# Nanobody edits against a Myxococcota response regulator

The target is a response regulator from Myxococcota, possibly a single domain of the protein.

Target sequence: MRILVVEDQDSIRKMIEALVQARGYSVTAVANGAKAIDVATTDPPKLVLLDLMLPGQYDGFEVCRRLRADPTTRSIPVIIISALDDPDSRAKATDAGANAYYTKPFSPIALLKEIERQVGAG

Starting nanobody sequence: QVQLVEYGGGSVQAGGYLRLSCVASGSTSSIFTMGWYRQAPGKERELVASIYVGGLTMYADSVKGRFTISRDNAKNTVYLQMNSLKPEDTAVYYCAAFTLDPGAAEYWGQGTQVTVSS

The predicted pose of the binder on its target:
């Protein structure tokens, strides 16, 4: 069972990868939105952990919108993990099709429980 | 099988500082992250700072630049240095530890009161 982690900061990306791998998931971790879209369409994951603040052409809102627009990826659960905590960012993430929203710093056990819930719901 | 005890809470005036410590005992080698949470009256408990295995630290926006989390592995102790304290920092502060192995578990201290008066 494969999870795609999209996070541009190396140390945070490695920490999330270690957390998710410790629960027995296979992980593909990428540092930008373009790569996230490419990986998700060519090797669809079971779930995406997605940072909103990504460098380059696509921020996390756009990544989420593009995943929902493509039939190959539109049903994949997306959990947001972001430094942005304001109501507008949460609303934009919902409008883009995100399934859950967690701010940094986050509880590791709460995140792992949400992953299990989303994967099990499918 | 992790026990946590907080020290260092108290009362200070706005602009002051406090240093909290959390001493961990038991199966401490299994700890993946330690963090400080706080709960003000009538509010939900919030995670304000965390430190992960490998040394990565993260902070809530409300405390960035004012609070510093650090760890002394030899003493199994995590610290929260709280500078430039504001009345809105008034809360019970809880130390928490999260382990991944053999299974995911959270452990909590009893909490220590921090009161910041204007």
């Amino acid at each position: 069972m494969r999870i795609l982690v999209v996070e541009d900061q190396d140390s945070i990306r490695k920490m999330i990868e270690a957390l998710v791998q410790a629960r027995g998931y296979s992980v593909t971790a990428v540092a930008n939105g373009a790569k996230a879209i490419d990986v998700a369409t060519t090797d669809p994951p079971k779930l995406v952990l997605l940072d909103l603040m990504l460098p380059g052409q696509y921020d996390g809102f756009e990544v989420c919108r593009r995943l929902r627009a493509d039939p190959t990826t539109r049903s994949i659960p997306v959990i947001i993990i972001s430094a942005l905590d304001d109501p507008d960012s949460r609303a934009k993430a919902t409008d883009a099709g995100a399934n859950a929203y967690y701010t940094k710093p986050f509880s590791p056990i709460a995140l792992l429980k949400e992953i299990e819930r989303q994967v099990g719901a499918g | 099988q992790v026990q946590l005890v907080e020290y260092g809470g108290g009362s200070v005036q706005a602009g002051g500082y406090l240093r909290l410590s959390c001493v961990a005992s038991g199966s401490t080698s299994s700890i993946f992250t330690m963090g400080w949470y706080r709960q003000a009256p009538g509010k939900e408990r919030e995670l304000v700072a965390s430190i992960y295995v490998g040394g990565l630290t993260m902070y809530a926006d409300s405390v960035k630049g004012r609070f510093t989390i650090s760890r002394d592995n030899a003493k199994n102790t995590v610290y929260l240095q709280m500078n430039s304290l504001k009345p809105e920092d008034t809360a019970v502060y809880y130390c928490a530890a999260f382990t991944l192995d053999p299974g995911a578990a959270e452990y909590w201290g009893q909490g220590t009161q921090v009161t910041v008066s204007s």

The site is largely hydrophobic, formed by the target's helical residues Ser11, Ile12, Met15, Leu19, Ala22, Arg23, Pro108, Ile109 and Leu112, and the nearby stretch from Lys104 to Ser107. Numbering is sequential along each chain, not by an antibody scheme.

All structures and binding effects here are computed, not measured. Each step edits the binder and is compared with the parent, the best design so far.

## Step 1: Tyr52Phe + Leu56Tyr + Ala104Gly

Tyr52Phe + Leu56Tyr + Ala104Gly is far inferior by the score. In the parent's CDR2, Tyr52 touches the target's Met15, and Leu56 covers Ser11, Ile12 and Met15; CDR3's Ala104 only grazes Arg23 and Ile109. The variant has no reliable pose, so the lost hydroxyl, added bulk and looser backbone all remain possible causes.

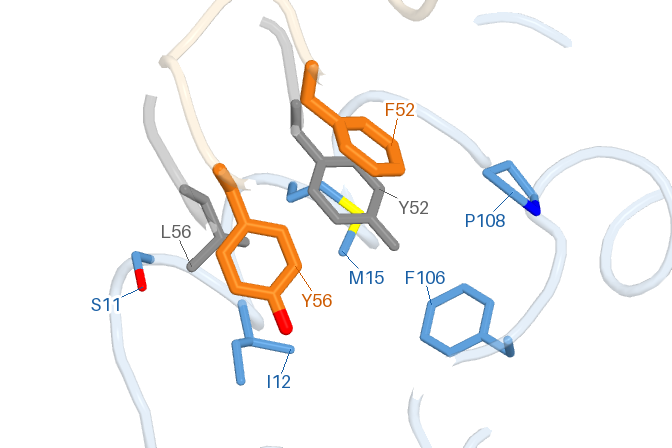
Leu56Tyr and Tyr52Phe near the target's Ser11, Ile12, Met15, Phe106 and Pro108, with old side chains gray, new ones orange and target residues blue. Only one of the repeated predictions is pictured each time, with dashes for its possible hydrogen bonds; the description keeps to bonds found in a majority of the models.

## Step 2: Tyr59Asn + Glu106Ile

With Tyr59Asn + Glu106Ile, the design is far inferior by the score. CDR2's Tyr59 brushes the target's Lys104 and Pro105, while CDR3's Glu106 rests against Ile109. Isoleucine might seem a natural partner there, but the variant cannot be placed confidently.

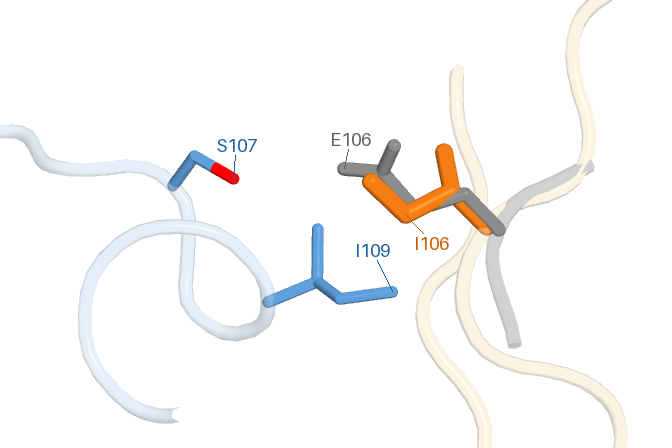
Glu106Ile laid onto the parent's pose, beside the target's Ser107 and Ile109.

## Step 3: Phe32Tyr

Phe32Tyr alone proves far inferior by the score. CDR1's Phe32 lies against the target's Met15 and Leu19, and adding one hydroxyl leaves no dependable pose. This nonpolar patch probably lacks room or a partner for a polar group.

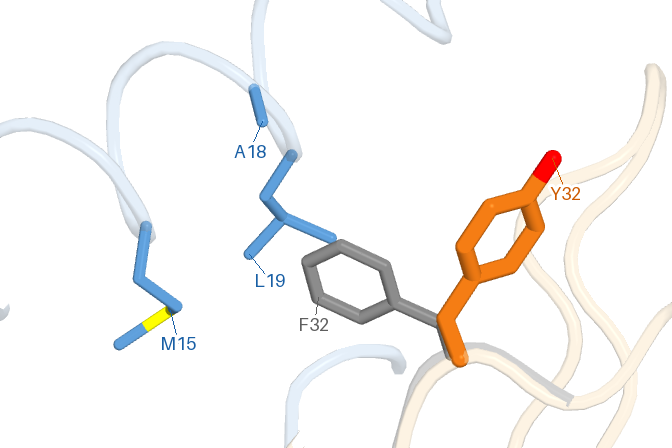
Phe32Tyr laid onto the parent's pose, with the target's Met15, Ala18 and Leu19.

## Step 4: Ala104Pro

Ala104Pro is about level with the parent by the score. Alanine skims the target's Arg23 and Ile109, whereas proline settles against Leu112. The nonpolar contact brings no clear gain, and the parent stays.

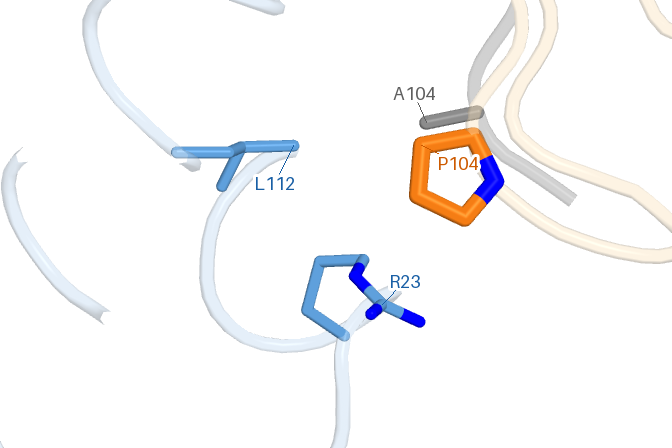
Ala104Pro beside the target's Arg23 and Leu112.

## Step 5: Phe32Met + Tyr59Met

The pair Phe32Met + Tyr59Met is far inferior by the score and yields no trustworthy pose. Flexible methionine may replace the binder's flat ring poorly against the target's Met15 and Leu19, though the edit at 59, near Lys104 and Pro105, could also contribute.

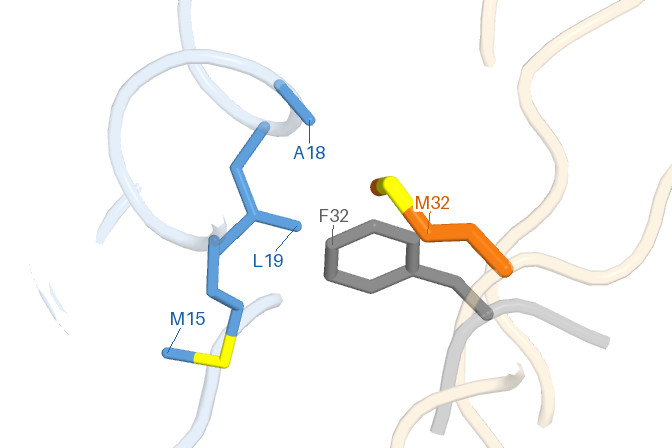
Phe32Met with the target's Met15, Ala18 and Leu19.

## Step 6: Tyr52Asn + Leu56Gln + Leu100Met

Tyr52Asn + Leu56Gln + Leu100Met comes out far inferior by the score, with its placement uncertain. Two binder residues covering the target's Met15 become amides, plausibly a poor match for that greasy surface. The effect of replacing CDR3's Leu100, which meets Leu19 and Ala22, cannot be separated.

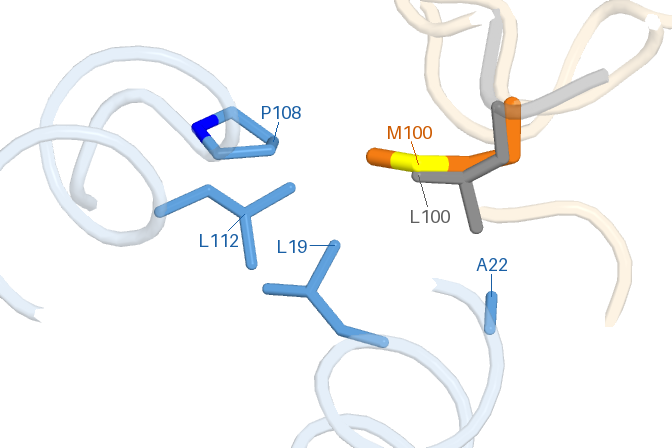
Leu100Met laid onto the parent's pose, near the target's Leu19, Ala22, Pro108 and Leu112.

## Step 7: Leu56Thr + Glu106Met

By the score, Leu56Thr + Glu106Met is inferior. The binder's Met106 keeps glutamate's contact with the target's Ile109, but Thr56 holds only Ser11, giving up Ile12 and Met15. Reduced hydrophobic coverage is a likely cost, although neither edit is tested alone.

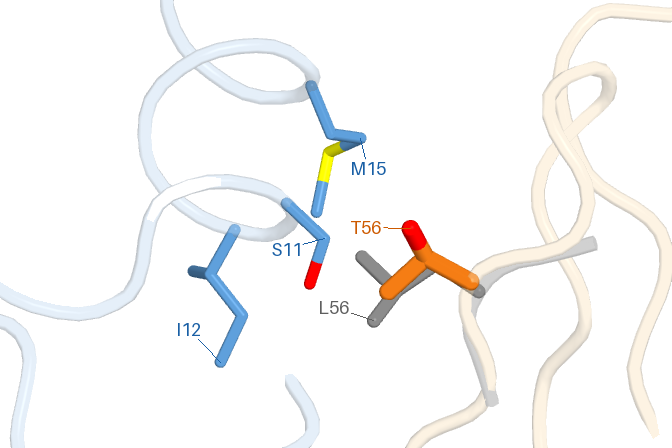
Leu56Thr beside the target's Ser11, Ile12 and Met15.

## Step 8: Leu56His + Phe98Ser

Leu56His + Phe98Ser gives a design far inferior by the score, without a credible pose. CDR3's Phe98 spans the target's Pro108, Ile109 and Leu112, which serine is too small to cover. Histidine also brings polarity toward Ile12 and Met15, so both edits may hurt.

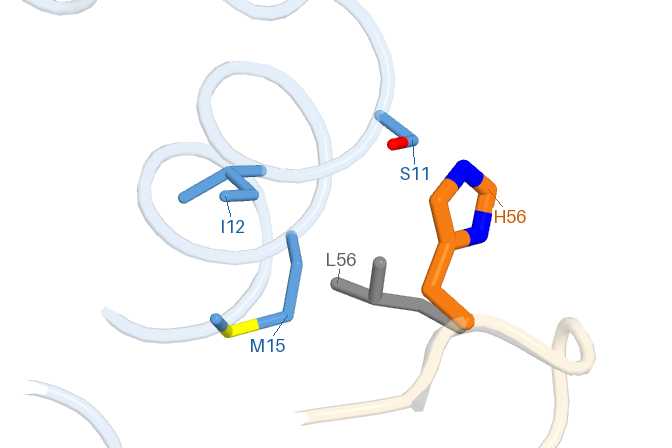
Leu56His laid onto the parent's pose, with the target's Ser11, Ile12 and Met15.

## Step 9: Phe32Ile + Phe98Ile + Glu106Gln

Together, Phe32Ile + Phe98Ile + Glu106Gln are far inferior by the score, and no firm pose emerges. Isoleucine preserves hydrophobicity but may lack the reach of the rings over the target's Met15, Leu19 and Pro108. Removing the binder's charge beside Ile109 complicates that reading.

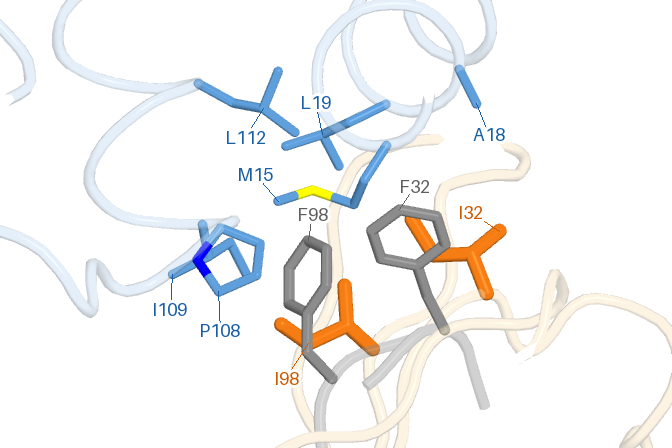
Phe98Ile and Phe32Ile with the target's Met15, Ala18, Leu19, Pro108, Ile109 and Leu112.

## Step 10: Thr33Tyr + Leu100Tyr + Glu106Thr

Thr33Tyr + Leu100Tyr + Glu106Thr is also far inferior by the score. Large rings replace CDR1's Thr33, against the target's Pro108, and Leu100, against Leu19 and Ala22, while the side chain beside Ile109 shortens. Crowding is plausible, but there is no reliable pose to confirm it.

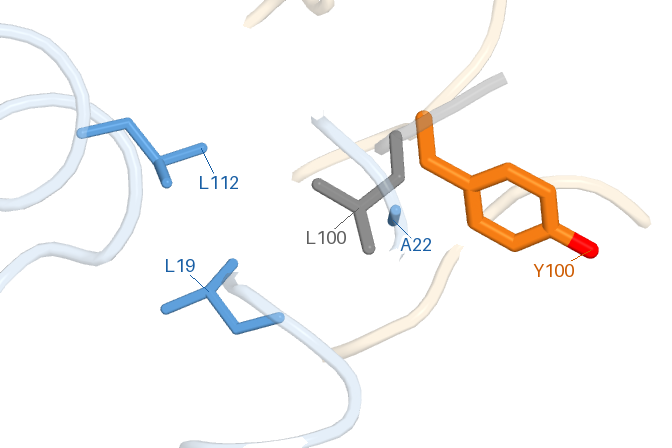
Leu100Tyr laid onto the parent's pose, near the target's Leu19, Ala22 and Leu112.

## Step 11: Thr33Ser + Ala104Pro

Thr33Ser + Ala104Pro is far superior by the score and becomes the parent. Ser33 eases off the target's Pro108, while the binder's Pro104 presses against both Arg23 and Leu112. Since proline alone changes little in step 4, the gain appears to need serine, alone or in combination. Removing a methyl group may let the binder seat better.

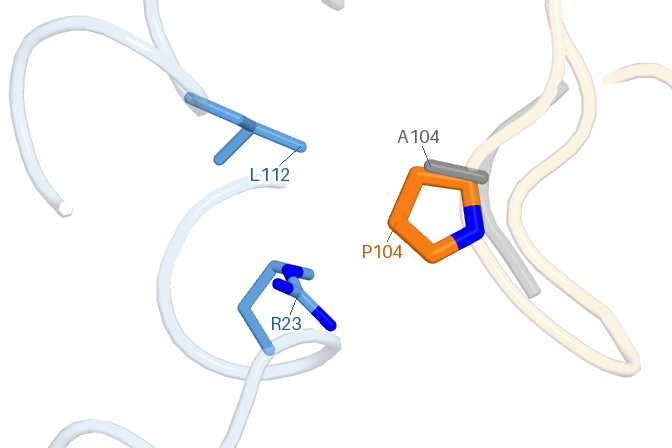
Ala104Pro with the target's Arg23 and Leu112.

## Step 12: Ala105Val

Ala105Val is superior by the score and is carried forward. In CDR3, alanine grazes the target's Ile109, but valine makes no persistent target contact. The contacts do not explain the gain; an effect on loop shape is possible.

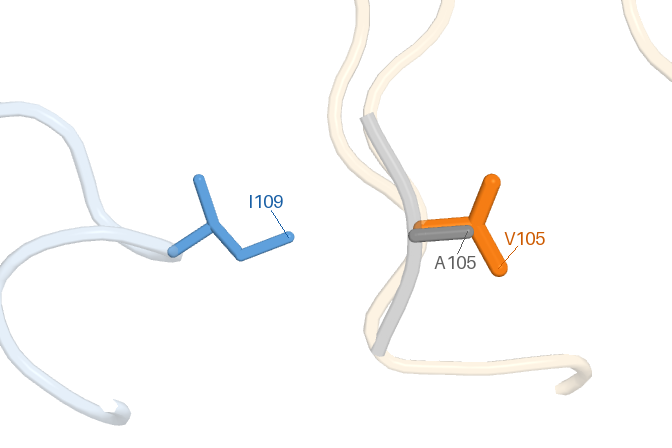
Ala105Val near the target's Ile109.

## Step 13: Pro104Ala + Val105Leu

Pro104Ala + Val105Leu is inferior by the score. The binder's Ala104 retains the target's Arg23 but loses Leu112, and Leu105, like valine, has no lasting contact. The lost packing may matter in this parent, though the change at 105 could also be responsible.

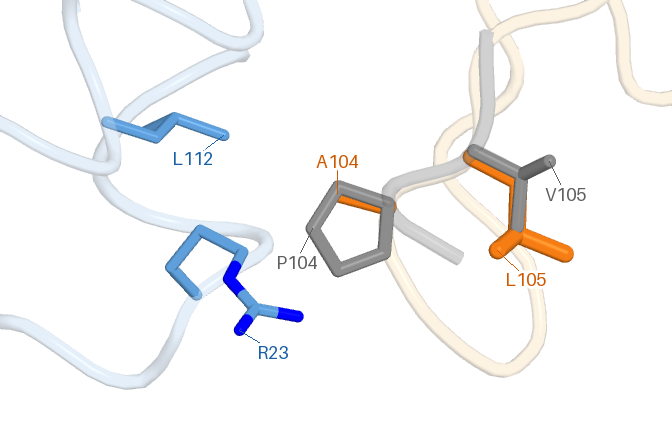
Pro104Ala and Val105Leu near the target's Arg23 and Leu112.

## Step 14: Tyr52Ser

On its own, Tyr52Ser is far inferior by the score. Serine scarcely reaches the target's Met15, and its neighbors rearrange: Phe32 trades Met15 for Ala18, Leu56 trades Ile12 for Lys14, and Met58 trades Lys104 for Met15. The tyrosine ring seems to keep the surrounding contacts in register.

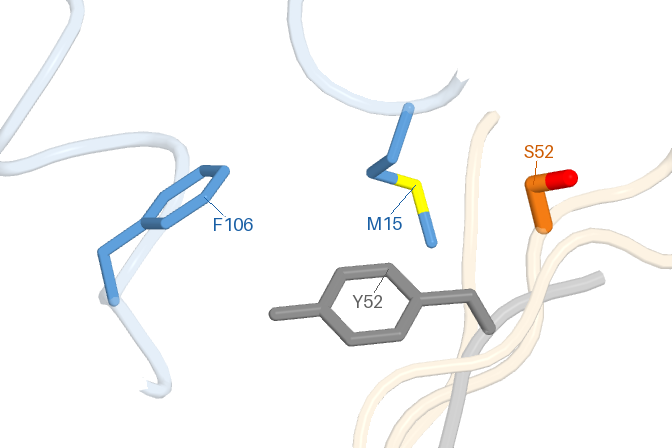
Tyr52Ser with the target's Met15 and Phe106.

## Step 15: Tyr59Asn + Phe98Tyr

The combination Tyr59Asn + Phe98Tyr is inferior by the score. Asn59 keeps tyrosine's light contacts, while Tyr98 holds the target's Pro108 and Ile109 but exchanges Leu19 for Ser107. Elsewhere, the binder's Phe32 gains Pro108, Pro104 gains Ile109, and Tyr52 hydrogen-bonds to the target's Phe106 backbone. These additions may not offset drawing the ring away from Leu19, though Asn59 could share the cost.

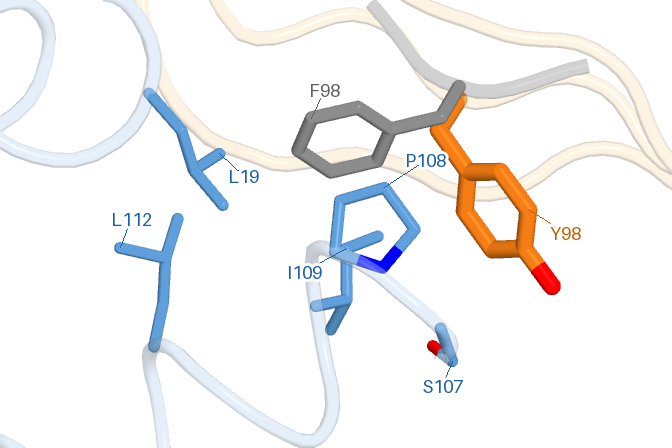
Phe98Tyr among the target's Leu19, Ser107, Pro108, Ile109 and Leu112.

## Step 16: Pro104Leu

Pro104Leu leaves the score essentially unchanged, so proline stays. Leucine keeps the target's Arg23 and Leu112 and adds Ala22, but the binder's Leu100 loses Leu19. The two changes may cancel.

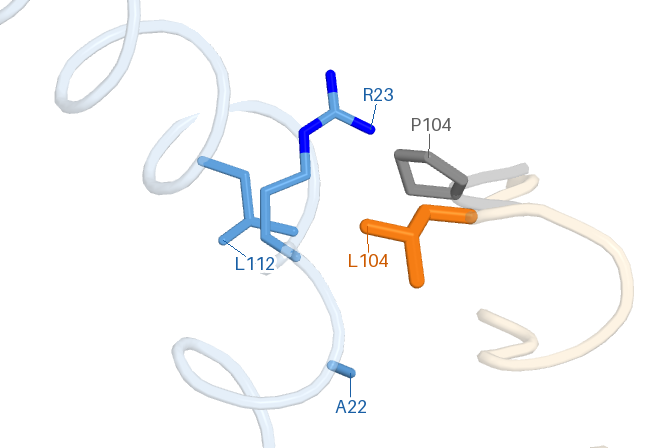
Pro104Leu beside the target's Ala22, Arg23 and Leu112.

## Step 17: Val53Ser + Leu56Val + Asp101Gly

Val53Ser + Leu56Val + Asp101Gly is superior by the score and is adopted. Val56 gives up the target's Ile12 but, unlike threonine in step 7, keeps Met15 as well as Ser11. CDR2's Ser53 and CDR3's Gly101 lightly touch Met15 and Arg23, respectively, where their predecessors make no steady contact. Tyr52 gains packing against the target's Phe106 and Pro108, plus a hydrogen bond to the Phe106 backbone. Smaller side chains may allow this fit, but no single edit can be credited.

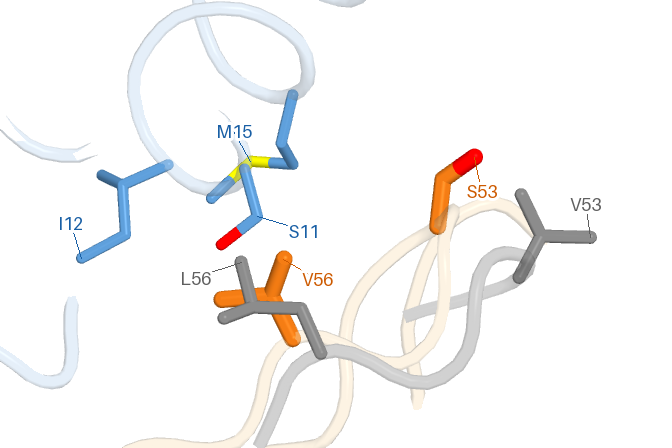
Leu56Val and Val53Ser near the target's Ser11, Ile12 and Met15.

## The resulting design

The best design carries Thr33Ser + Val53Ser + Leu56Val + Asp101Gly + Ala104Pro + Ala105Val. It is far superior to the start by the score, with a confidently predicted interface.

Its sequence: QVQLVEYGGGSVQAGGYLRLSCVASGSTSSIFSMGWYRQAPGKERELVASIYSGGVTMYADSVKGRFTISRDNAKNTVYLQMNSLKPEDTAVYYCAAFTLGPGPVEYWGQGTQVTVSS

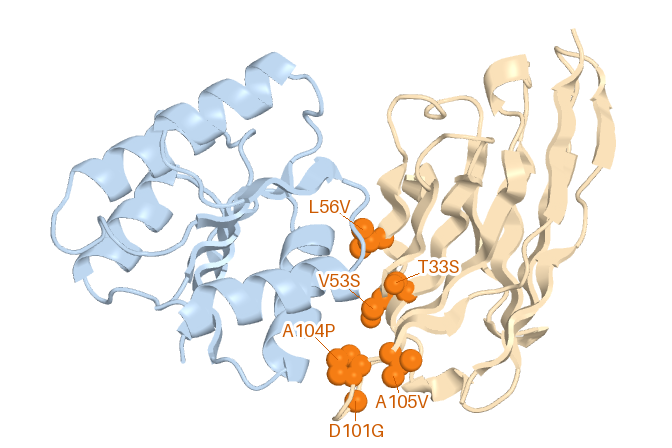
The whole complex, with the target pale blue, the binder pale orange and side chains that differ from the start as orange spheres.

## What this target wants

The predictions favor three aromatic anchors on the binder: Phe32 on the target's Met15 and Leu19; Tyr52 on Met15, Phe106 and Pro108, with its hydrogen bond to the backbone; and Phe98 across Leu19, Pro108, Ile109 and Leu112. Single edits support the first two, whereas Phe98 is changed only in combinations.

Around them, the models favor a small serine at binder position 33, a compact nonpolar residue at 56 that still reaches Met15, proline or leucine at 104 against Arg23, and valine at 105. The binder's Leu47 and Met58, never edited, cover the target's Pro105 and Phe106, while Leu100 meets Ala22 and Glu106 meets Ile109.

The predictions argue most directly against adding a hydroxyl to Phe32 or shrinking Tyr52 to serine. More tentatively, they disfavor polar or aromatic residues at 56, bulky rings at 33 and 100, and replacing Phe98, Tyr59 or Glu106.